# Designing a nanobody against a Haladaptatus DUF7344 protein

The target is a DUF7344 domain-containing protein from Haladaptatus.

Target sequence: MARDTEDTLYDILLDPSLDDDVYRALASRRRRYAVYALMEWDRVSMDELADVLTGWLYASEYRMATPDDRNRLITELRHEHVHMLRKAGLAGYDSSGDGLVLPELAYPVARLLRWARRNEYPN

Starting nanobody, numbered sequentially along the chain: QVQLVESGGGLVQVGGSLRLSCVVSGSGVSIRDVGWYRQAPGKRREMVADIINGSYTDYAGSVKGRFTISRDNAKKTSYLQMNNVKPEDTGVYYCRLGFFNGYWGQGTQVTVSS

Structure prediction before any mutation:
Amino acid sequence: MARDTEDTLYDILLDPSLDDDVYRALASRRRRYAVYALMEWDRVSMDELADVLTGWLYASEYRMATPDDRNRLITELRHEHVHMLRKAGLAGYDSSGDGLVLPELAYPVARLLRWARRNEYPN
Amino acid sequence: QVQLVESGGGLVQVGGSLRLSCVVSGSGVSIRDVGWYRQAPGKRREMVADIINGSYTDYAGSVKGRFTISRDNAKKTSYLQMNNVKPEDTGVYYCRLGFFNGYWGQGTQVTVSS
Repeated sequence: MARDTEDTLYDILLDPSLDDDVYRALASRRRRYAVYALMEWDRVSMDELADVLTGWLYASEYRMATPDDRNRLITELRHEHVHMLRKAGLAGYDSSGDGLVLPELAYPVARLLRWARRNEYPN
Repeated sequence: QVQLVESGGGLVQVGGSLRLSCVVSGSGVSIRDVGWYRQAPGKRREMVADIINGSYTDYAGSVKGRFTISRDNAKKTSYLQMNNVKPEDTGVYYCRLGFFNGYWGQGTQVTVSS
């Protein structure tokens, strides 16, 4: 069934709110999964985000994560991923500065994320 | 842990109305992404209505204009208002919570009779 659907996706992709920063940020599975985690929970700490992503990423790769894998991910999140997500309007810090939250998203961005989810390790 | 409980199902006459509720319990869980799905006997579960990112709604073509999804953040509850129901709306209605790691309720039966 094509309801969820190439016609809908074409409308999303033509929207100017999908600028280069959004596409650049979403070009990484780790950054997409980070956004998905922020869509699931009101707020996550950096450590909680690393735990969730470690679980999701390594399950999709059919292997077990090590403590070193998790620590490497935290470093990547702090120094690269969160910055790119914030620049794209896909992540922000809460008032404490300790937690990450999802900012208000433009409708086409939210629809694109829903579409991207369907082609990943969801359920 | 997260728990979803649907209610409000039952028998409704063609052209009638029914309101379904889905109460979410569990700490720290966002209800920004909630949806209603339905399953008729022998058919696949299909999306009926979605709230995306807390404010944007999407509907299956077959229910557009007749059904309305909404949510109450304070009560952690999603609603599906079903108006002008048709026999093809008969099925078990499930609410789903979450964008990626979805949670499902147990379902509530809606039966449309003539």

All structures and binding effects described here are computed predictions, not laboratory measurements.

## 1. Ile52Thr

The binder's Ile52, in CDR2, rests against target Arg114. With threonine there, predicted binding is about the same. The binder settles differently, and Thr52 hydrogen-bonds to Arg114, while binder Tyr56 loses its bonds to the target backbone. Gains and losses may cancel, and the starting design remains the current lead.

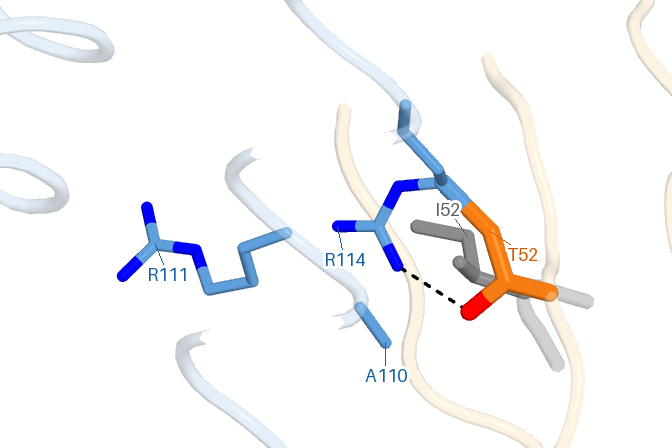
Ile52Thr near target Ala110, Arg111 and Arg114, with the old side chain gray, the new one orange and target residues blue. These views use one predicted model apiece and draw its polar contacts as dashes; the discussion ignores those that don't recur across predictions.

## 2. Asp33Lys

Asp33, in the binder's CDR1, only grazes target Met39. The lysine variant is predicted to bind worse and is set aside. It yields no reliable placement on the target, so there are no contacts to interpret. A positive charge may be unwelcome near the target's arginines.

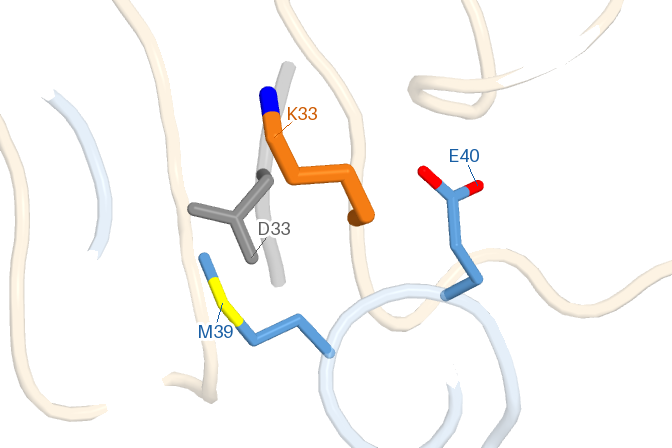
Asp33Lys with target Met39 and Glu40.

## 3. Asn101Arg

In CDR3, binder Asn101 lies against target Trp56 and makes a backbone hydrogen bond to target Glu40. The change leaves the prediction essentially level, and the lead stands. Arginine still contacts Trp56, and neighboring binder Gly102 takes over the bond to Glu40, so little seems gained or lost.

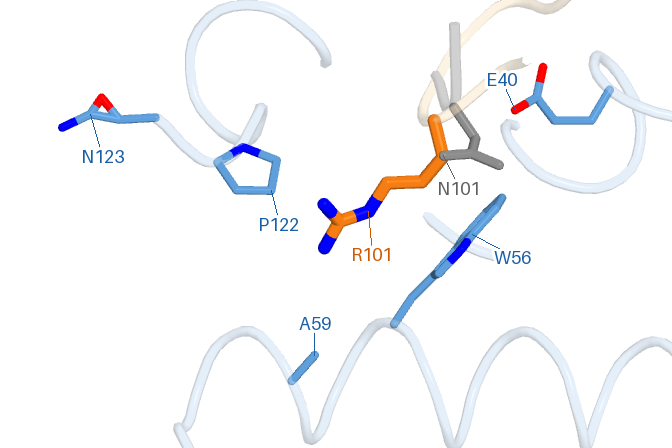
Asn101Arg with target Glu40 and Trp56.

## 4. Gly28Gln

The binder's Gly28, in CDR1, forms a backbone-to-backbone hydrogen bond with Asp42 in a target loop. Glutamine is expected neither to help nor to hurt, and is not kept. The bond disappears and Gln28 merely brushes target Trp41, suggesting that this design can manage without that link.

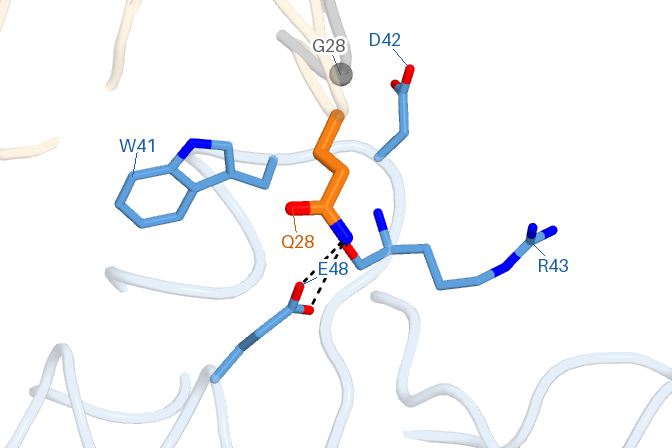
Gly28Gln with target Trp41 and Asp42.

## 5. Asp33Leu

This variant puts leucine in place of binder Asp33, which has only slight contact with target Met39. The modelled interface improves, making this the current lead. Leu33 nestles against target Met39 and Arg117, plausibly supplying nonpolar contact that the aspartate lacked. Binder Asp50 also gains a salt bridge to target Arg118, although binder Asp58 loses one to target Arg114.

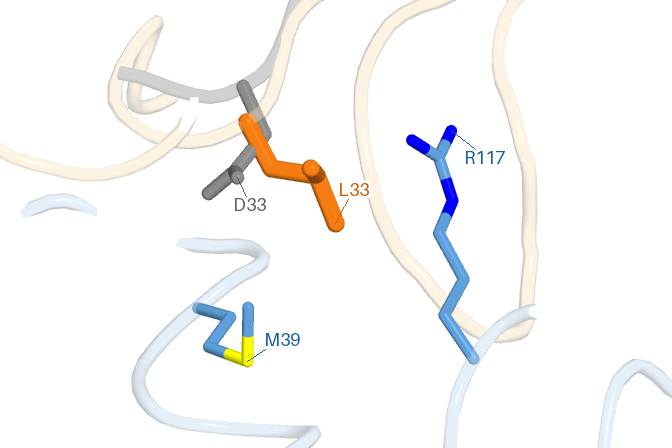
Asp33Leu with target Met39 and Arg117.

## 6. Gly98Asp

Binder Gly98, in CDR3, hydrogen-bonds through its backbone to target Arg117. With aspartate, the design is predicted to bind far better and becomes the current lead.

Asp98 keeps that bond and adds salt bridges to target Arg117 and Arg118. These helix residues form a positive patch, and supplying a complementary charge probably explains much of the gain. The binder also repositions, with its Arg32 now bonding to the backbone of target Leu38 and Met39.

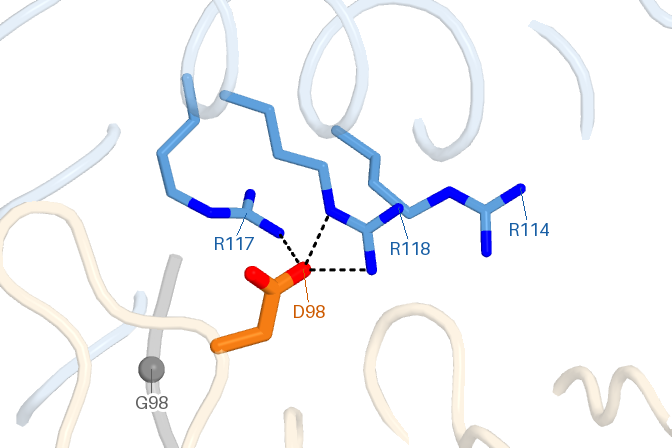
Gly98Asp with target Arg114, Arg117 and Arg118, the old binder overlaid on the new pose.

## 7. Phe99Leu

In the current lead, CDR3 residue Phe99 sits against target Glu40. The leucine variant comes out far behind in the prediction and is dropped. Leu99 touches the same residue, so local contacts do not explain the result. The cost may lie in CDR1, where binder Val29 and Arg32 lose interactions with target Trp41.

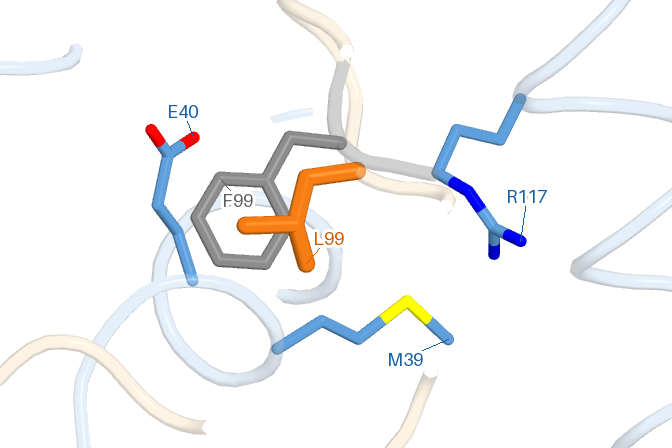
Phe99Leu with target Met39, Glu40 and Arg117.

## 8. Ile52Met

Binder Ile52 now lies against target Ala110 and Arg114. With methionine, the modelled interface deteriorates sharply, and the lead is unchanged. Met52 has the same partners, but binder Phe100 loses its backbone bond to target Glu40, and binder Ser55 its bond to target Glu104. The longer side chain may disturb the fit in this setting, though the contacts give no clear cause.

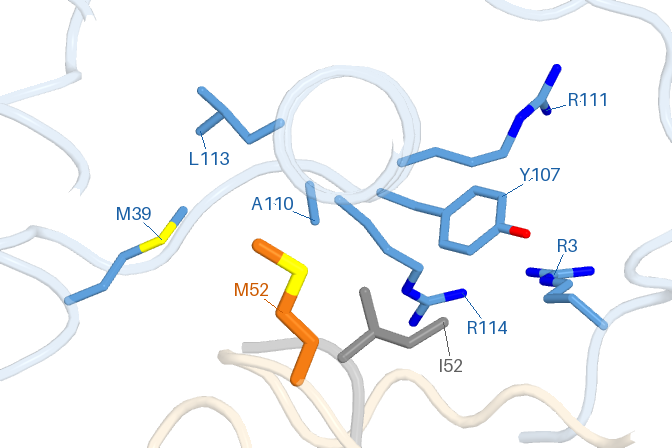
Ile52Met with target Ala110, Arg111 and Arg114.

## 9. Tyr56Phe + Asp98Gly + Phe100Ile + Asn101Pro

In CDR2, binder Tyr56 hydrogen-bonds to the backbone of target Leu105 and Tyr107. In CDR3, Asp98 pairs with target Arg117 and Arg118, Phe100 lies among target Tyr33, Tyr36, Trp56 and Arg117, and Asn101 skims target Glu40 and Trp56.

The combination is predicted to bind much worse and is discarded. The binder moves on the target. Phe56, lacking the hydroxyl, loses the tyrosine's bonds, and Gly98 cannot form salt bridges. Ile100 keeps the aromatic neighbors but loses Arg117, while Pro101 rests on Trp56. Undoing Asp98 is a likely contributor, but the effects cannot be separated.

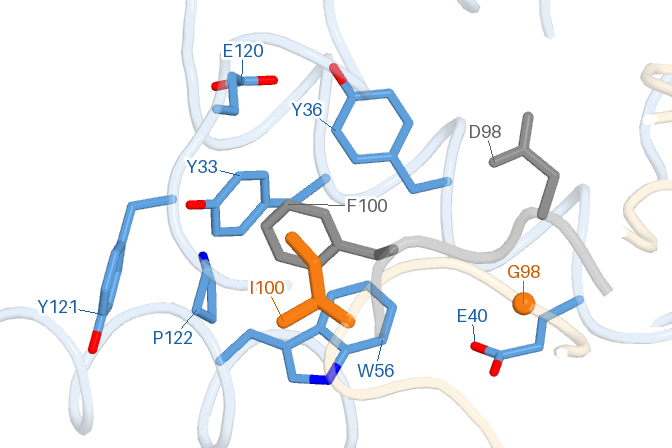
Phe100Ile and Asp98Gly, shown with target Tyr33, Tyr36, Glu40 and Trp56.

## 10. Leu33Asp

Binder Leu33, which contacts target Met39, reverts to aspartate. The prediction hardly moves, so the lead keeps leucine. Asp33 forms a salt bridge with target Arg117, while binder Asp98 trades that arginine for target Arg114. Leucine's earlier advantage seems to depend on context: with Asp98 present, charge pairing serves about as well.

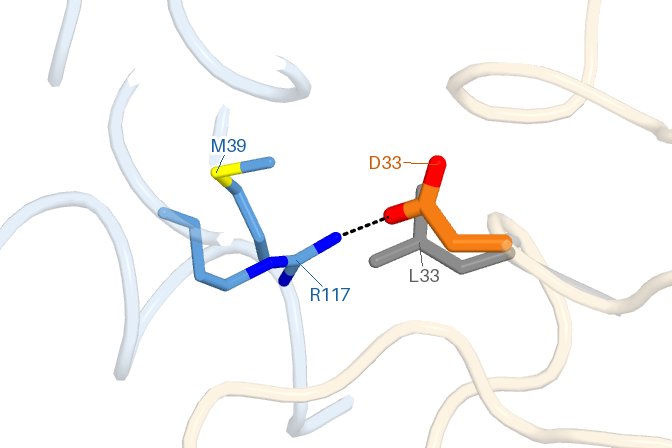
Leu33Asp with target Met39 and Arg117.

## 11. Ser55Lys + Tyr59Ser + Arg96Lys + Phe99His

The binder's Ser55, in CDR2, hydrogen-bonds to target Glu104, and its Tyr59 has no lasting target contact. In CDR3, Arg96 sits near the like-charged target Arg118, and Phe99 touches target Glu40.

This variant ties with the lead in the prediction and is not adopted. Lys55 makes a salt bridge with Glu104, Ser59 and Lys96 have no consistent partners, and His99 still touches Glu40. The charge arrangement looks more favorable, yet brings no net benefit; individual effects may offset one another.

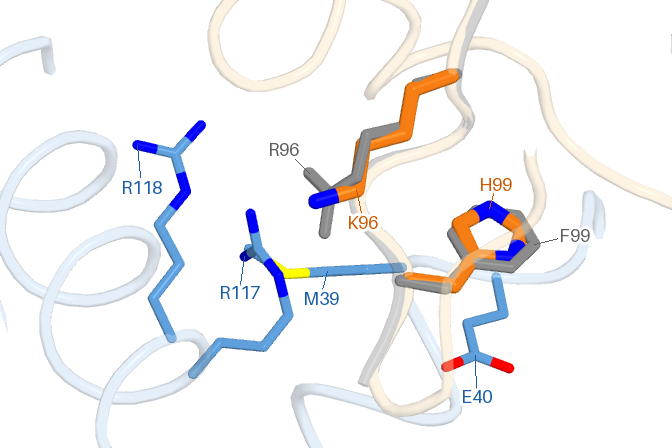
Phe99His and Arg96Lys with target Met39, Glu40, Arg117 and Arg118.

## 12. Asn53Tyr

Binder Asn53, in CDR2, touches Leu105 in a target loop. Tyrosine is expected to hurt binding and is not carried forward. Its ring reaches both Leu105 and target Leu102, but binder Arg32 loses its hold on Leu102 and on target Met39. The bulky ring probably crowds out a useful neighbor.

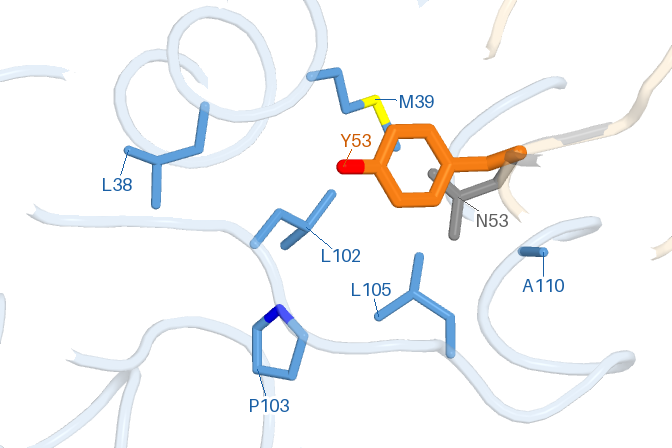
Asn53Tyr with target Met39, Leu102 and Leu105.

## 13. Ile52Phe

Phenylalanine replaces binder Ile52, which contacts target Ala110 and Arg114. The variant falls far behind in the prediction, so the lead holds. Phe52 extends to target Met39 and Leu105 as well, while binder Arg32 and Leu33 lose contact with Met39. The ring may gain its extra surface by displacing CDR1.

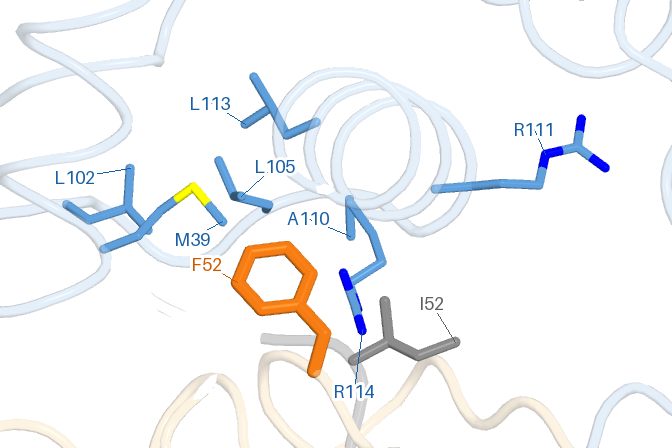
Ile52Phe with target Met39, Leu105, Ala110 and Arg114.

## 14. Gly28Val

Valine replaces binder Gly28, whose backbone bonds to that of target Asp42. Predicted binding is far worse, and glycine stays. Val28 makes only glancing contact with target Trp41 and Asp42, and binder Val29 and Arg32 lose their interactions with Trp41.

Glutamine also broke the Asp42 bond, without penalty, so that loss alone is an unlikely explanation. Valine's branching next to the backbone may strain CDR1, or the current lead may be more sensitive here than the starting design.

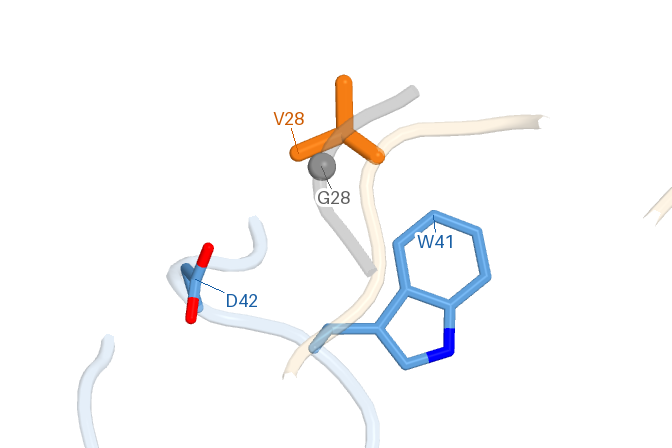
Gly28Val with target Trp41 and Asp42.

## 15. Leu33Asp + Ile52Met + Phe99Leu + Asn101Tyr

Binder Leu33 contacts target Met39, and binder Ile52 contacts target Ala110 and Arg114. In CDR3, Phe99 lies against target Glu40, and Asn101 lightly touches target Glu40 and Trp56.

Together, the changes come out ahead in the prediction, and this variant becomes the current lead. Asp33 forms a salt bridge with Arg114, and Met52 stretches along target Tyr107, Ala110, Arg111 and Arg114. Leu99 adds backbone bonds to target Arg117 and Asn123, while Tyr101 both rests against and hydrogen-bonds to Trp56.

Met52 and Leu99 were each strongly unfavorable alone, and Asp33 was neutral. Tyr101 was never tried alone, so it cannot be given the credit. The changes may support one another, allowing a fit that none reaches separately.

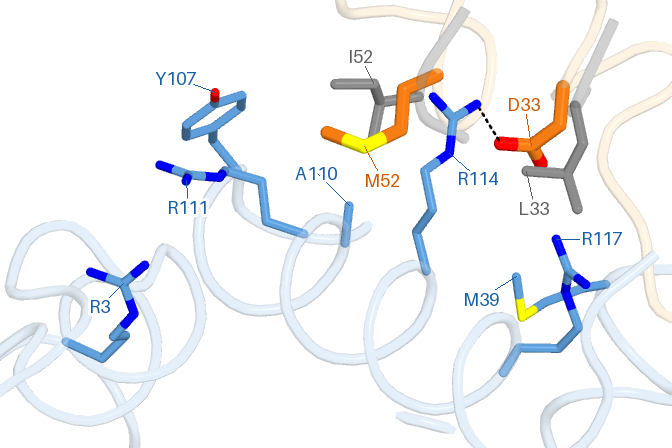
Ile52Met and Leu33Asp with target Tyr107, Ala110, Arg111 and Arg114.

## 16. Gly28Thr + Tyr56His + Leu99Met + Phe100Leu

Binder Gly28 bonds to target Asp42, and binder Tyr56 to the backbone of target Leu105 and Tyr107. In CDR3, Leu99 and Phe100 both make backbone bonds to target Asn123, and Phe100 lies among the target's aromatic residues.

The modelled interface deteriorates greatly, and the variant is set aside. Thr28 bonds to target Trp41 instead, and His56 retains only contact with Tyr107. Met99 and Leu100 keep their nonpolar contacts but lose the bonds to Asn123. Another branched residue at 28 and the loss of Tyr56 are both plausible causes, though neither is isolated.

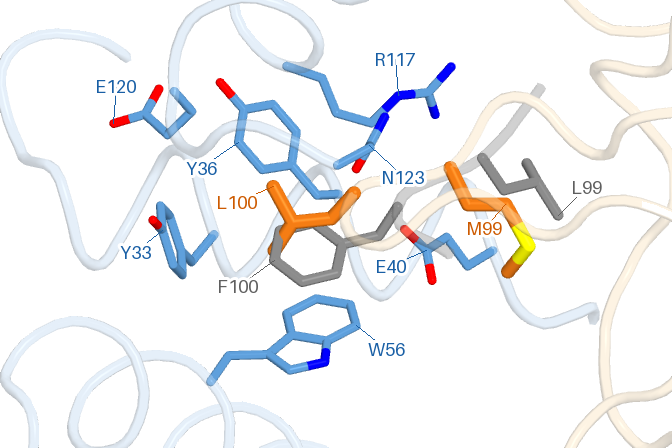
Phe100Leu and Leu99Met with target Tyr33, Tyr36, Glu40, Trp56, Arg117 and Asn123.

## What this target asks of a binder

The best design overall is variant 15, which differs from the start by Ile52Met + Gly98Asp + Phe99Leu + Asn101Tyr. It is predicted to bind far better than the starting nanobody, with a confidently modelled interface.

Final sequence: QVQLVESGGGLVQVGGSLRLSCVVSGSGVSIRDVGWYRQAPGKRREMVADIMNGSYTDYAGSVKGRFTISRDNAKKTSYLQMNNVKPEDTGVYYCRLDLFYGYWGQGTQVTVSS

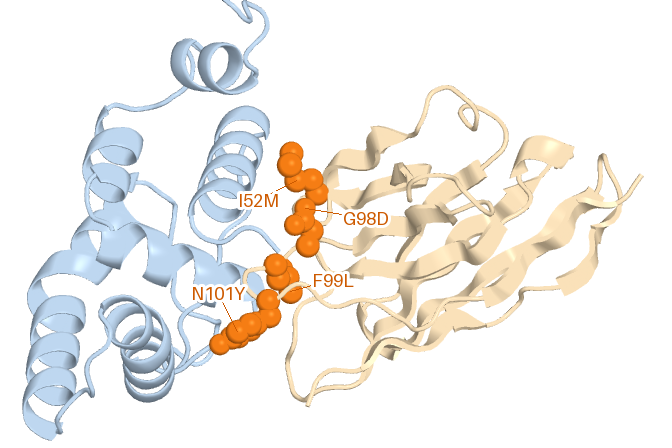
The final complex, with the target pale blue, the binder pale orange and side chains that differ from the start as orange spheres.

Most clearly, the predictions favor negative charge facing target Arg114, Arg117 and Arg118. Binder Asp98 reaches this whole patch and gave the largest gain from a single change. Binder Asp33 and Asp50 also pair with Arg114, although leucine can serve at 33.

The favored design places binder Phe100 among target Tyr33, Tyr36, Trp56 and Tyr121, with binder Tyr101 against Trp56. Binder Tyr56 offers both a ring and a hydroxyl to the target's Leu105–Tyr107 stretch. Variants replacing Tyr56 and Phe100 fared poorly in the predictions, but always carried other changes too.

In CDR1, the models favor glycine at 28 beside target Asp42, and room for Arg32 to reach the backbone of target Leu38 and Met39. They disfavor lysine at binder position 33, valine at 28, and bulky rings at 52 or 53. Methionine at 52 and leucine at 99 are favored only within the final combination, so neither should be assumed to help alone.